# Fitting a minibinder to a Cyclobacterium TPR protein

The target is a tetratricopeptide TPR_1 repeat-containing protein from Cyclobacterium: MSAQGLISLENTWKTHTNAGNNQFRTGCFMKALLFYEKALEIAKLINQHKEKCTKVSIPYIQIFVISCNNMANTYEELCKPEKTEKLLKRVVYFLLTLSEQGLVSSEVLHNEMRLSMINFTDYVKRNGLNQEETERLLLNIKNEVKLGGNLN

The starting minibinder has 63 residues: MKSLTAEEKMKLIEAVVKSDLSVEKKIALMFFIFYYGKPGFKPKSGYSKEELEKILEYYKKKI

Structure prediction before any mutation:
Amino acid sequence: MSAQGLISLENTWKTHTNAGNNQFRTGCFMKALLFYEKALEIAKLINQHKEKCTKVSIPYIQIFVISCNNMANTYEELCKPEKTEKLLKRVVYFLLTLSEQGLVSSEVLHNEMRLSMINFTDYVKRNGLNQEETERLLLNIKNEVKLGGNLN
Amino acid sequence: MKSLTAEEKMKLIEAVVKSDLSVEKKIALMFFIFYYGKPGFKPKSGYSKEELEKILEYYKKKI
């Protein structure tokens, strides 16, 4: 794809995102979702050309993350928790795949991952989705390590 | 756990997110998973590398 074609895709993404935002602000969540779905499809296309995006300064990471988060927020307003969670997981997975491509040290990647982890964690907490007794497990593991270390 | 695929890391992160840990501990553990197998990573206070590896082994058996 040409650099001009990518710039055109970014402009189309902005147009759909802004239209979705307008619908979301007025409480028209089904209409917002339709625009955000179009924006996400464009974000996927943009992310097929990461090297050219870097060359022309198109923020392909943020474009994908914003698109997913907009849909997640809309699904939450529509009381669709399974679809909301799937999109929050999609963001984290997207960032994981980027880290495998050698982008782990990028400051942008690190900051996006931190925000995505907080967002996913807050969603789980406010919806009462915690399922495990990990605090007790951690206490047991700390005791096992402490006893081993103390016997050195 | 010398290497983890992105899919394995995602399943471990999901297990941590859904745990009863504090938000601070969840974030620390999720970053340990995210950077797992990358050179130069050192765990922050609250958990040793040995402790984090035992936690990851526990969740790995569940996935």

The site is largely helical, with hydrophobic target residues such as Val92, Leu96, Met113, Met117 and Phe120 alongside charged ones such as Glu85 and Lys89. Every target residue named here is numbered 85 or higher, and lower numbers belong to the binder.

Structures and outcomes alike are computed, so each verdict reflects a modelled interface rather than an experiment. Each variant is built on and compared with the running best, initially the starting design.

## Variant 1

Problem: Binder Glu14 and Lys18 form salt bridges with target Lys89 and Glu85, Met30 touches Met117, and Gly46's backbone hydrogen-bonds to Lys142. What follows from Glu14 to Arg, Lys18 to Ala, Met30 to Phe and Gly46 to Asn?

Solution: The set is predicted to impair binding severely, leaving no reliable pose. Removing both charge pairs is a plausible cause, though no replacement is isolated.

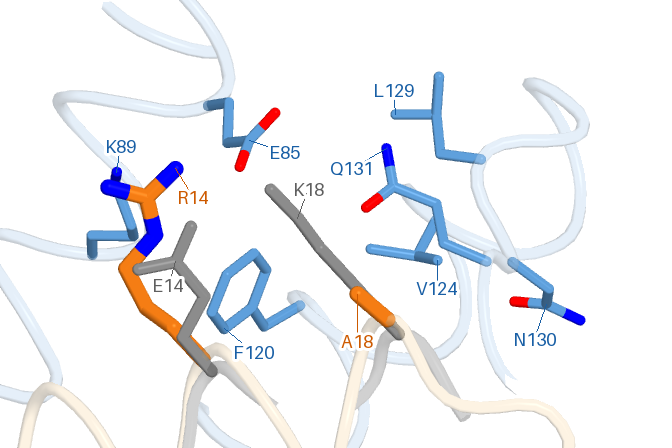
Glu14 to Arg and Lys18 to Ala, overlaid on the earlier pose near target Glu85 and Lys89, with old side chains gray, new ones orange and target residues blue. Throughout, dashed lines are the polar contacts of just the one model drawn; the text counts only contacts that most of the models share.

## Variant 2

Problem: Glu7 grazes target Tyr93, Met10 lies against Lys89, Val92, Tyr93 and Leu96, Glu51 pairs with Lys142, and Tyr59 hydrogen-bonds to Thr134. What about Glu7 to Ser, Met10 to Phe, Glu51 to Asp and Tyr59 to Phe?

Solution: They are predicted to impair binding. Phe10 keeps methionine's neighbours, but Ser7 loses contact, Asp51 the salt bridge and Phe59 the hydrogen bond. These polar losses may be responsible.

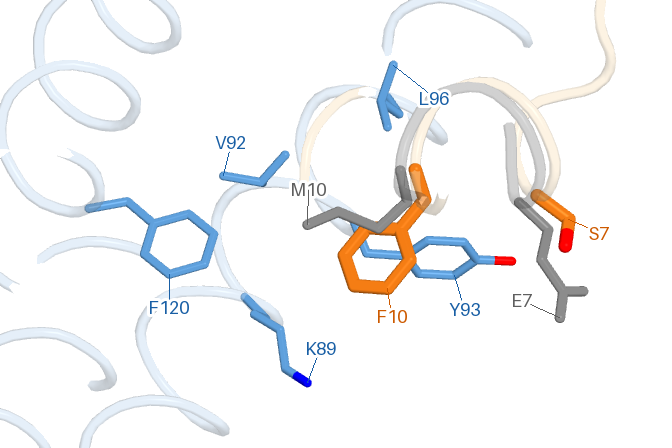
Met10 to Phe and Glu7 to Ser, beside target Val92, Tyr93 and Leu96.

## Variant 3

Problem: Met10 sits among target Lys89, Val92, Tyr93 and Leu96. How does Met10 to Ile fare alone?

Solution: It is predicted to impair binding sharply, and the binder cannot be placed confidently. Isoleucine branches next to the backbone, which may suit this helical position less than methionine or phenylalanine.

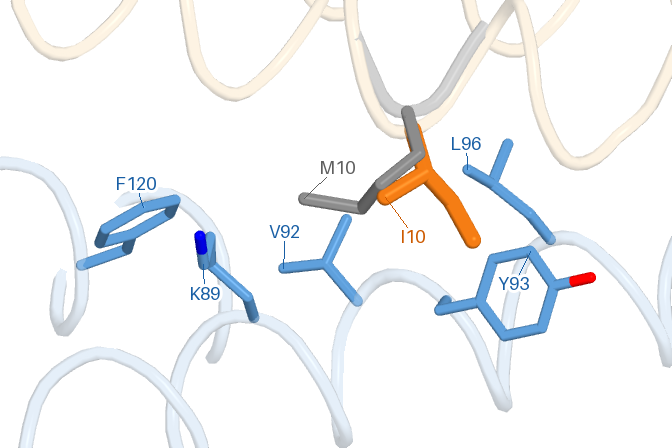
Met10 to Ile on the earlier pose, near target Val92, Tyr93 and Leu96.

## Variant 4

Problem: Phe31 in helix 2 meets target His110, Met113, Arg114 and Met117, while Ile55 in helix 3 meets Leu138 and Ile141. What do Phe31 to Asn and Ile55 to Met do?

Solution: Together they are predicted to impair binding. The binder shifts, Asn31 only brushes Met113, and Met55 has no lasting partner. Small, polar asparagine probably covers this patch poorly.

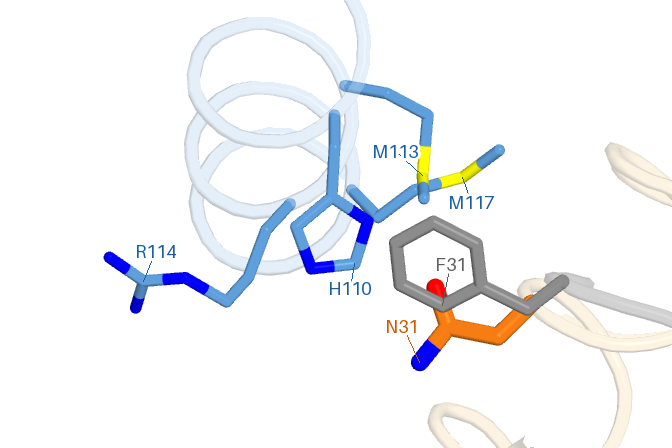
Phe31 to Asn, with target His110, Met113, Arg114 and Met117.

## Variant 5

Problem: Phe34 nestles against target Leu96, Ser99, Leu109 and Met113, and Tyr35 hydrogen-bonds to His110. What happens with Phe34 to Ile and Tyr35 to Trp?

Solution: The prediction is impaired binding. The binder docks differently, with Ile34 on Leu96 and Leu147 and Trp35 taking over much of Phe34's patch. The original rings may help set the orientation.

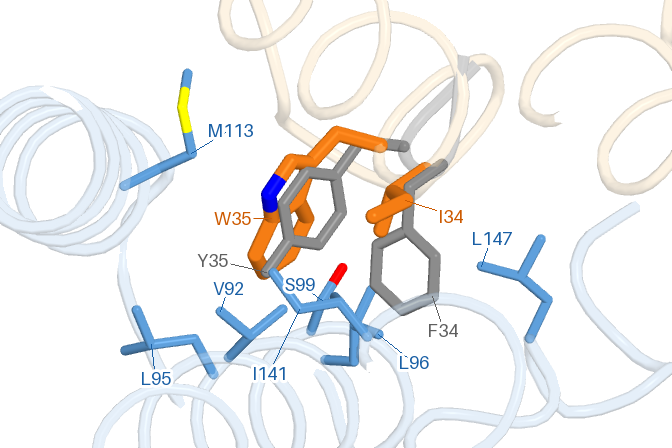
Phe34 to Ile and Tyr35 to Trp near target Leu96 and Met113, the old binder overlaid on the new pose.

## Variant 6

Problem: Val23 hardly reaches target Thr121, while Phe31 contacts His110, Met113, Arg114 and Met117. What should we expect from Val23 to Asp and Phe31 to Met?

Solution: This pair is predicted to improve binding and becomes the running best. Asp23 forms a salt bridge with Lys125 despite nearby Asp122, and Met31 keeps the ring's partners. The charge pair, methionine's flexibility or both could account for the gain.

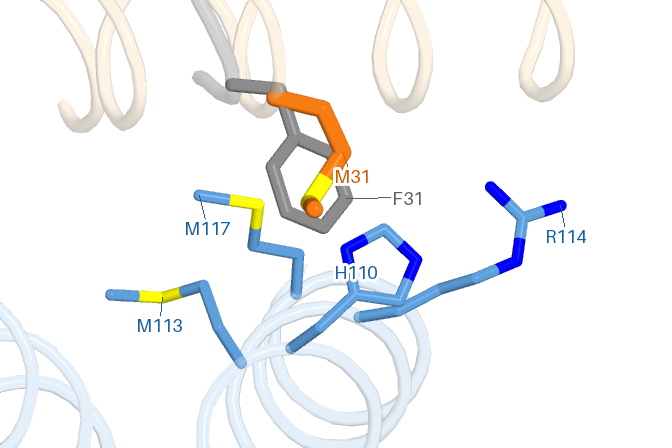
Phe31 to Met, with target His110, Met113, Arg114 and Met117.

## Variant 7

Problem: Loop residue Thr5 skims target Glu100. Does Thr5 to Val matter?

Solution: Predicted binding is essentially unchanged, and Thr5 stays. Valine also just skims Glu100, probably too lightly to count.

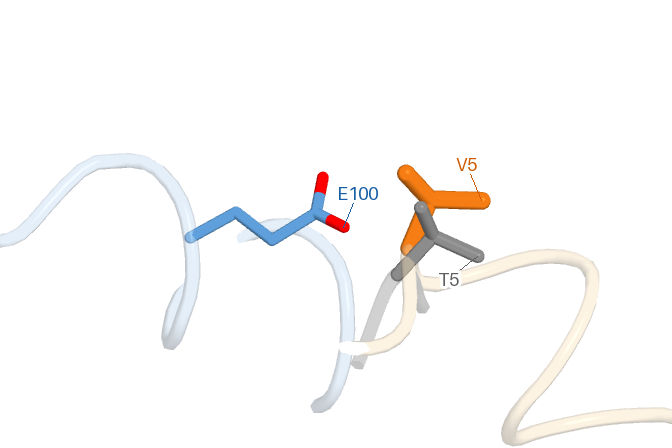
Thr5 to Val beside target Glu100.

## Variant 8

Problem: Met30 rests on target Met117. What does Met30 to Tyr bring?

Solution: This replacement is predicted to impair binding. Tyr30 keeps Met117 and hydrogen-bonds to Thr121, but the binder moves and Lys18 loses its salt bridge to Glu85. Accommodating the ring seems to cost more than the new bond returns.

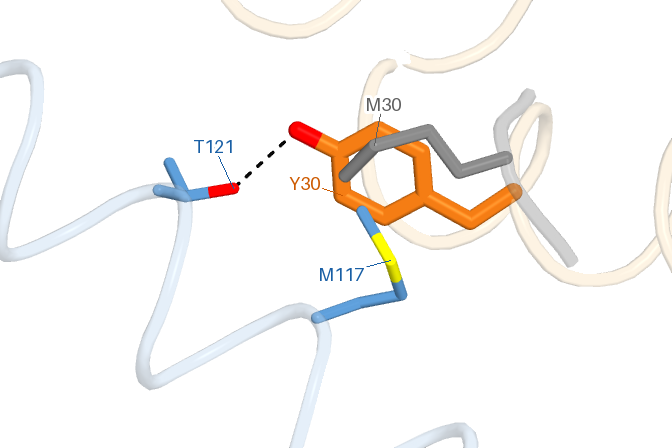
Met30 to Tyr, with target Met117 and Thr121.

## Variant 9

Problem: Met10 occupies the patch around target Val92, Asp23 pairs with Lys125, Ile27 touches Met117 and Ile118, and Tyr59 now touches Leu137. How do Met10 to Phe, Asp23 to Pro, Ile27 to Glu and Tyr59 to Phe add up?

Solution: Predicted binding holds level, and the running best stands. Phe10 retains its patch, Phe59 meets Thr134 and Leu138, and Pro23 and Glu27 largely disengage. Gains may offset losses, but the contacts do not settle this.

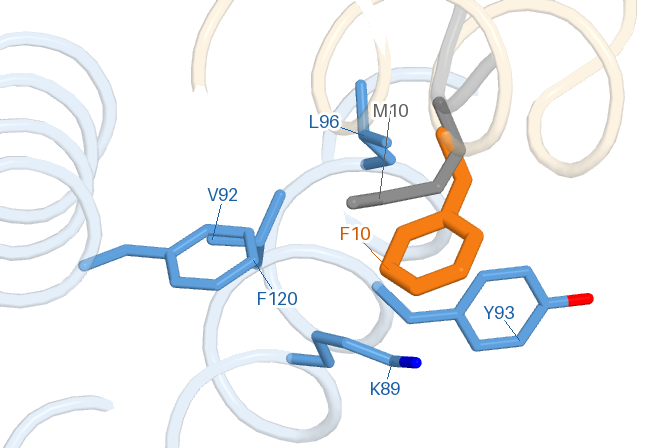
Met10 to Phe among target Lys89, Val92, Tyr93 and Leu96.

## Variant 10

Problem: Lys9 leans on target Leu96, and Glu51 on Val145. What comes of Lys9 to Pro and Glu51 to Gln?

Solution: Binding is predicted to be badly impaired, and no dependable pose emerges. Proline lacks a backbone hydrogen-bond donor and may disrupt helix 1, although Gln51 could contribute.

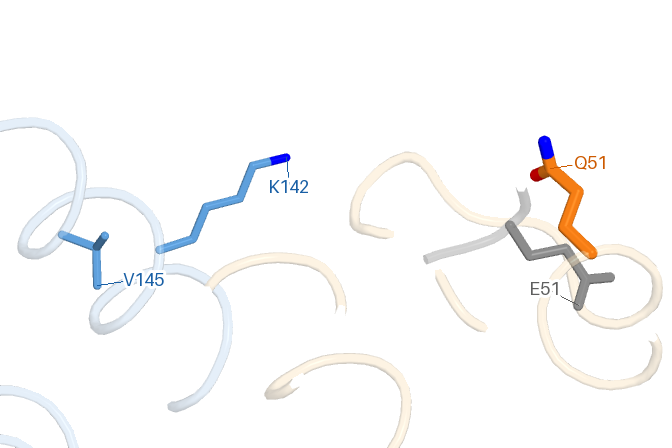
Glu51 to Gln, with target Lys142 and Val145.

## Variant 11

Problem: Val17 contacts target Phe120, Thr121 and Val124, Asp23 pairs with Lys125, Glu51 touches Val145, and Lys61 has no regular partner. What about Val17 to Met, Asp23 to Pro, Glu51 to Lys and Lys61 to Arg?

Solution: These are predicted to impair binding greatly. The pose moves, Met17 loses Thr121, Pro23 lacks the salt bridge, and neither Lys51 nor Arg61 engages. Since variant 9 tolerates Pro23, suspicion falls on the longer Met17 or the charge reversal at 51.

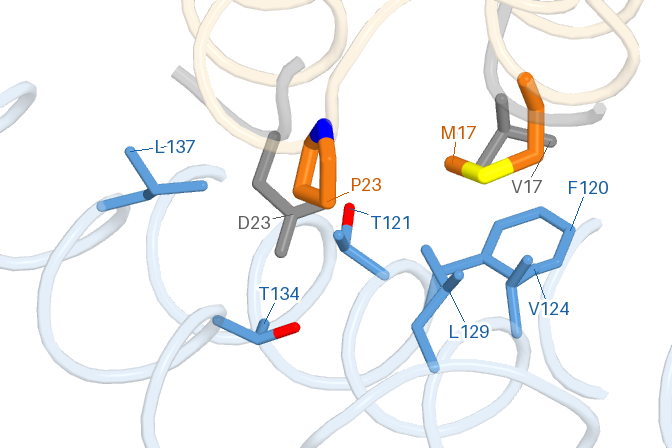
Val17 to Met and Asp23 to Pro near target Phe120, Thr121 and Val124, the old binder overlaid on the new pose.

## Variant 12

Problem: Ile55 lies against target Leu138 and Ile141. What is the effect of Ile55 to Leu?

Solution: Leucine is predicted to improve binding and is carried forward. It makes no persistent target contact, so its own contacts offer no explanation. Binder Asp20 is no longer close to Glu135, which may ease repulsion.

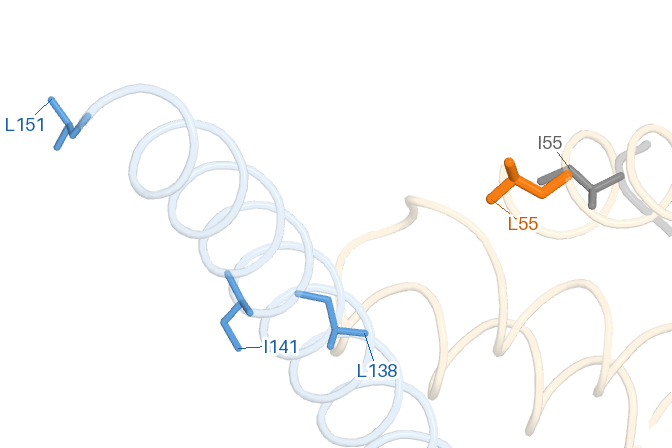
Ile55 to Leu, with target Leu138, Ile141 and Leu151.

## Variant 13

Problem: Phe34 spans target Leu96, Ser99, Leu109 and Met113. How does Phe34 to Leu compare?

Solution: The swap is predicted to impair binding. In a shifted pose, Leu34 keeps Leu96 and Met113 and gains Met117, but loses Ser99 and Leu109. This patch apparently favors the ring's reach.

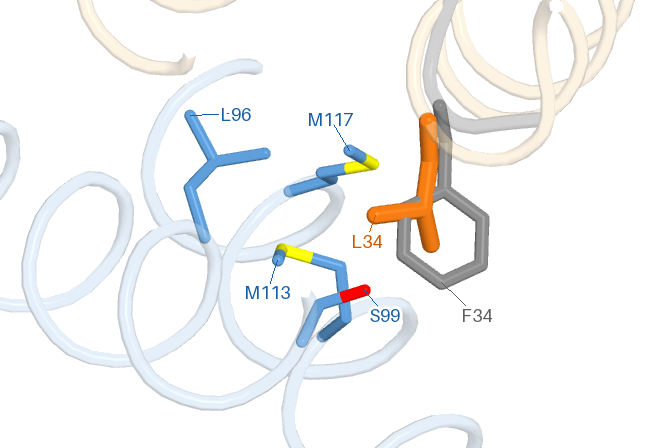
Phe34 to Leu near target Leu96, Ser99 and Met113, the old binder overlaid on the new pose.

## Variant 14

Problem: Ala6 contacts target Leu96 and Glu100, Glu14 pairs with Lys89, Met30 touches Met117, and Lys38 hydrogen-bonds to Ser99. Where do Ala6 to Gly, Glu14 to Ser, Met30 to Pro and Lys38 to Leu lead?

Solution: They are predicted to impair binding heavily, with no trustworthy placement. Glycine and proline may destabilize the helices, while the other replacements remove charged partners. The blame cannot be apportioned.

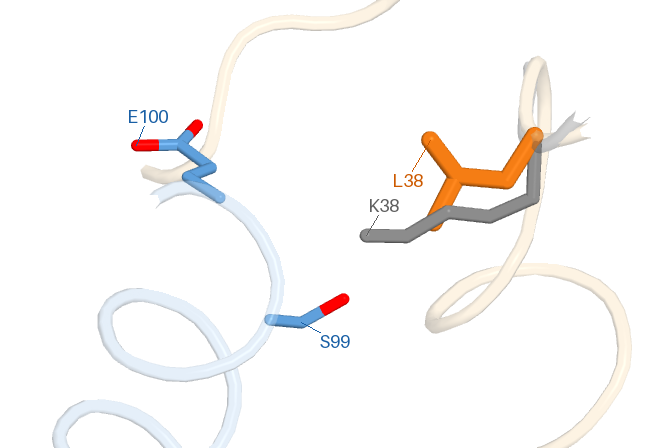
Lys38 to Leu on the earlier pose, beside target Ser99 and Glu100.

## Variant 15

Problem: Ile27 touches target Met117 and Ile118. What does Ile27 to Leu do?

Solution: It makes little difference to predicted binding and is not kept. Leu27 holds Ile118 and trades Met117 for Arg114, suggesting a tolerant position.

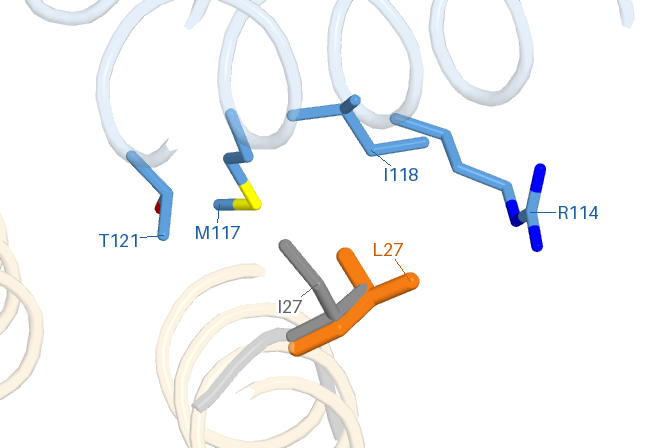
Ile27 to Leu, with target Arg114, Met117 and Ile118.

## Variant 16

Problem: Val17 faces target Phe120, Thr121 and Val124, and Ile27 faces Met117 and Ile118. What if Val17 to Asp accompanies Ile27 to Leu?

Solution: The combination is predicted to impair binding drastically, leaving the pose uncertain. Leu27 alone is neutral, which points to Asp17, probably because burying a charge against hydrophobic side chains is costly.

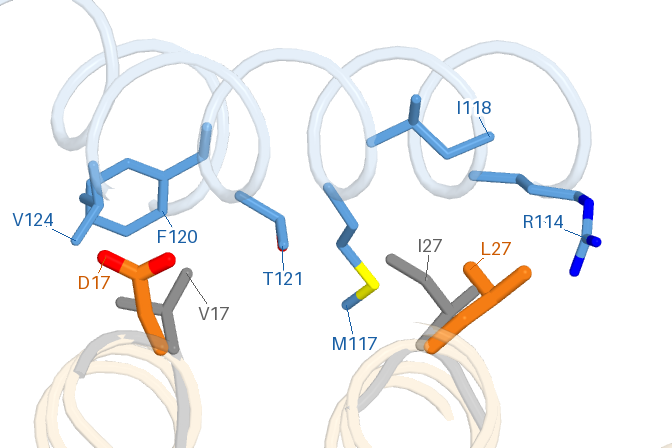
Ile27 to Leu and Val17 to Asp on the earlier pose, near target Ile118, Phe120 and Val124.

## Variant 17

Problem: Tyr35 rests against target His110 and hydrogen-bonds to it. How does Tyr35 to Arg fare?

Solution: Arginine is predicted to impair binding severely, and no convincing pose remains. It can donate hydrogen bonds, but its flexible, charged chain probably cannot reproduce the ring's fit.

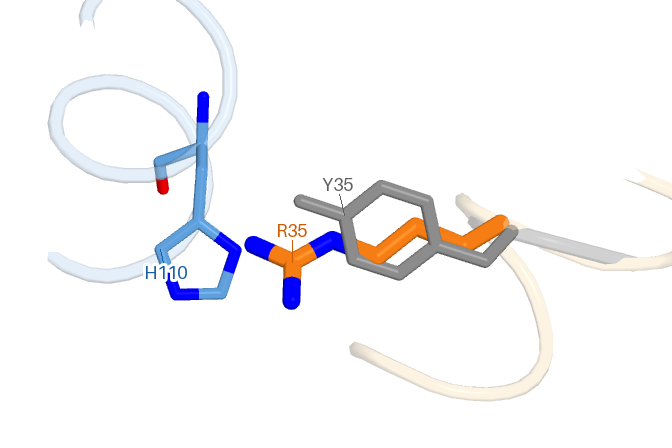
Tyr35 to Arg on the earlier pose, beside target His110.

## Variant 18

Problem: Ala6 touches target Leu96 and hydrogen-bonds through its backbone to Glu100, while loop residues Ser3, Phe41 and Pro43 have no consistent target partners. What results from Ser3 to Lys, Ala6 to Ser, Phe41 to Tyr and Pro43 to Asn?

Solution: The set is predicted to improve binding and becomes the running best. Ser6 now meets Tyr93, and the three loop positions remain unengaged. The contacts give no clear reason, and no single replacement can be credited.

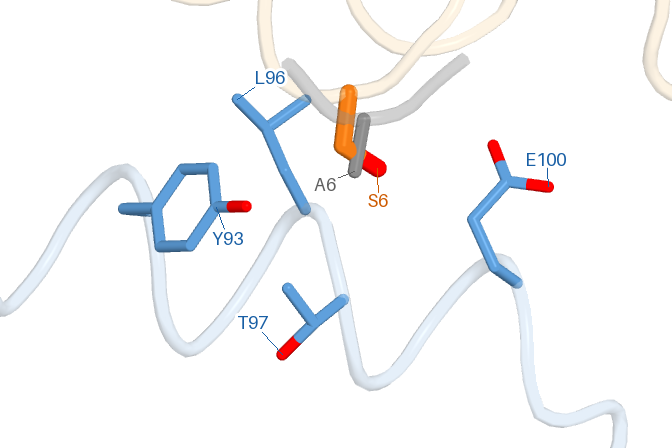
Ala6 to Ser, with target Tyr93, Leu96 and Glu100.

## What the target wants

The overall best is variant 18: MKKLTSEEKMKLIEAVVKSDLSDEKKIALMMFIFYYGKPGYKNKSGYSKEELEKLLEYYKKKI

It carries Ser3 to Lys, Ala6 to Ser, Val23 to Asp, Phe31 to Met, Phe41 to Tyr, Pro43 to Asn and Ile55 to Leu. Together they are predicted to improve binding greatly over the start, with a confidently modelled interface.

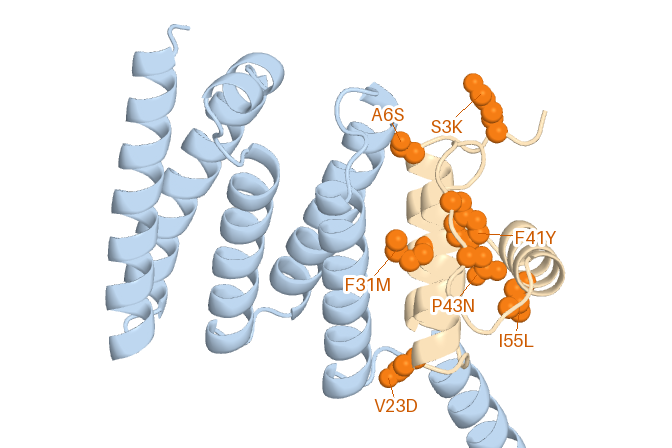
The final complex, with the target pale blue, the binder pale orange and side chains that differ from the start as orange spheres.

The predictions favor a hydrophobic face built from binder helices 1 and 2. In helix 1, that means Met10 and Ile13 against target Val92 and Leu96, and a compact, nonpolar Val17 against Phe120 and Val124. In helix 2, it means Met30 on target Met117, methionine or phenylalanine at 31, phenylalanine at 34 reaching Leu109, and tyrosine at 35 beside His110.

Around this face, the favored design pairs binder Glu14, Lys18 and Asp23 with target Lys89, Glu85 and Lys125, though none of these pairs is tested alone. Leucine is preferred to isoleucine at 55, while positions 5 and 27 allow some latitude. The predictions disfavor isoleucine at 10, aspartate at 17, tyrosine at 30, smaller aliphatic residues at 34 and arginine at 35. Less certainly, they also warn against a small polar residue at 31 and proline at helical positions 9 and 30.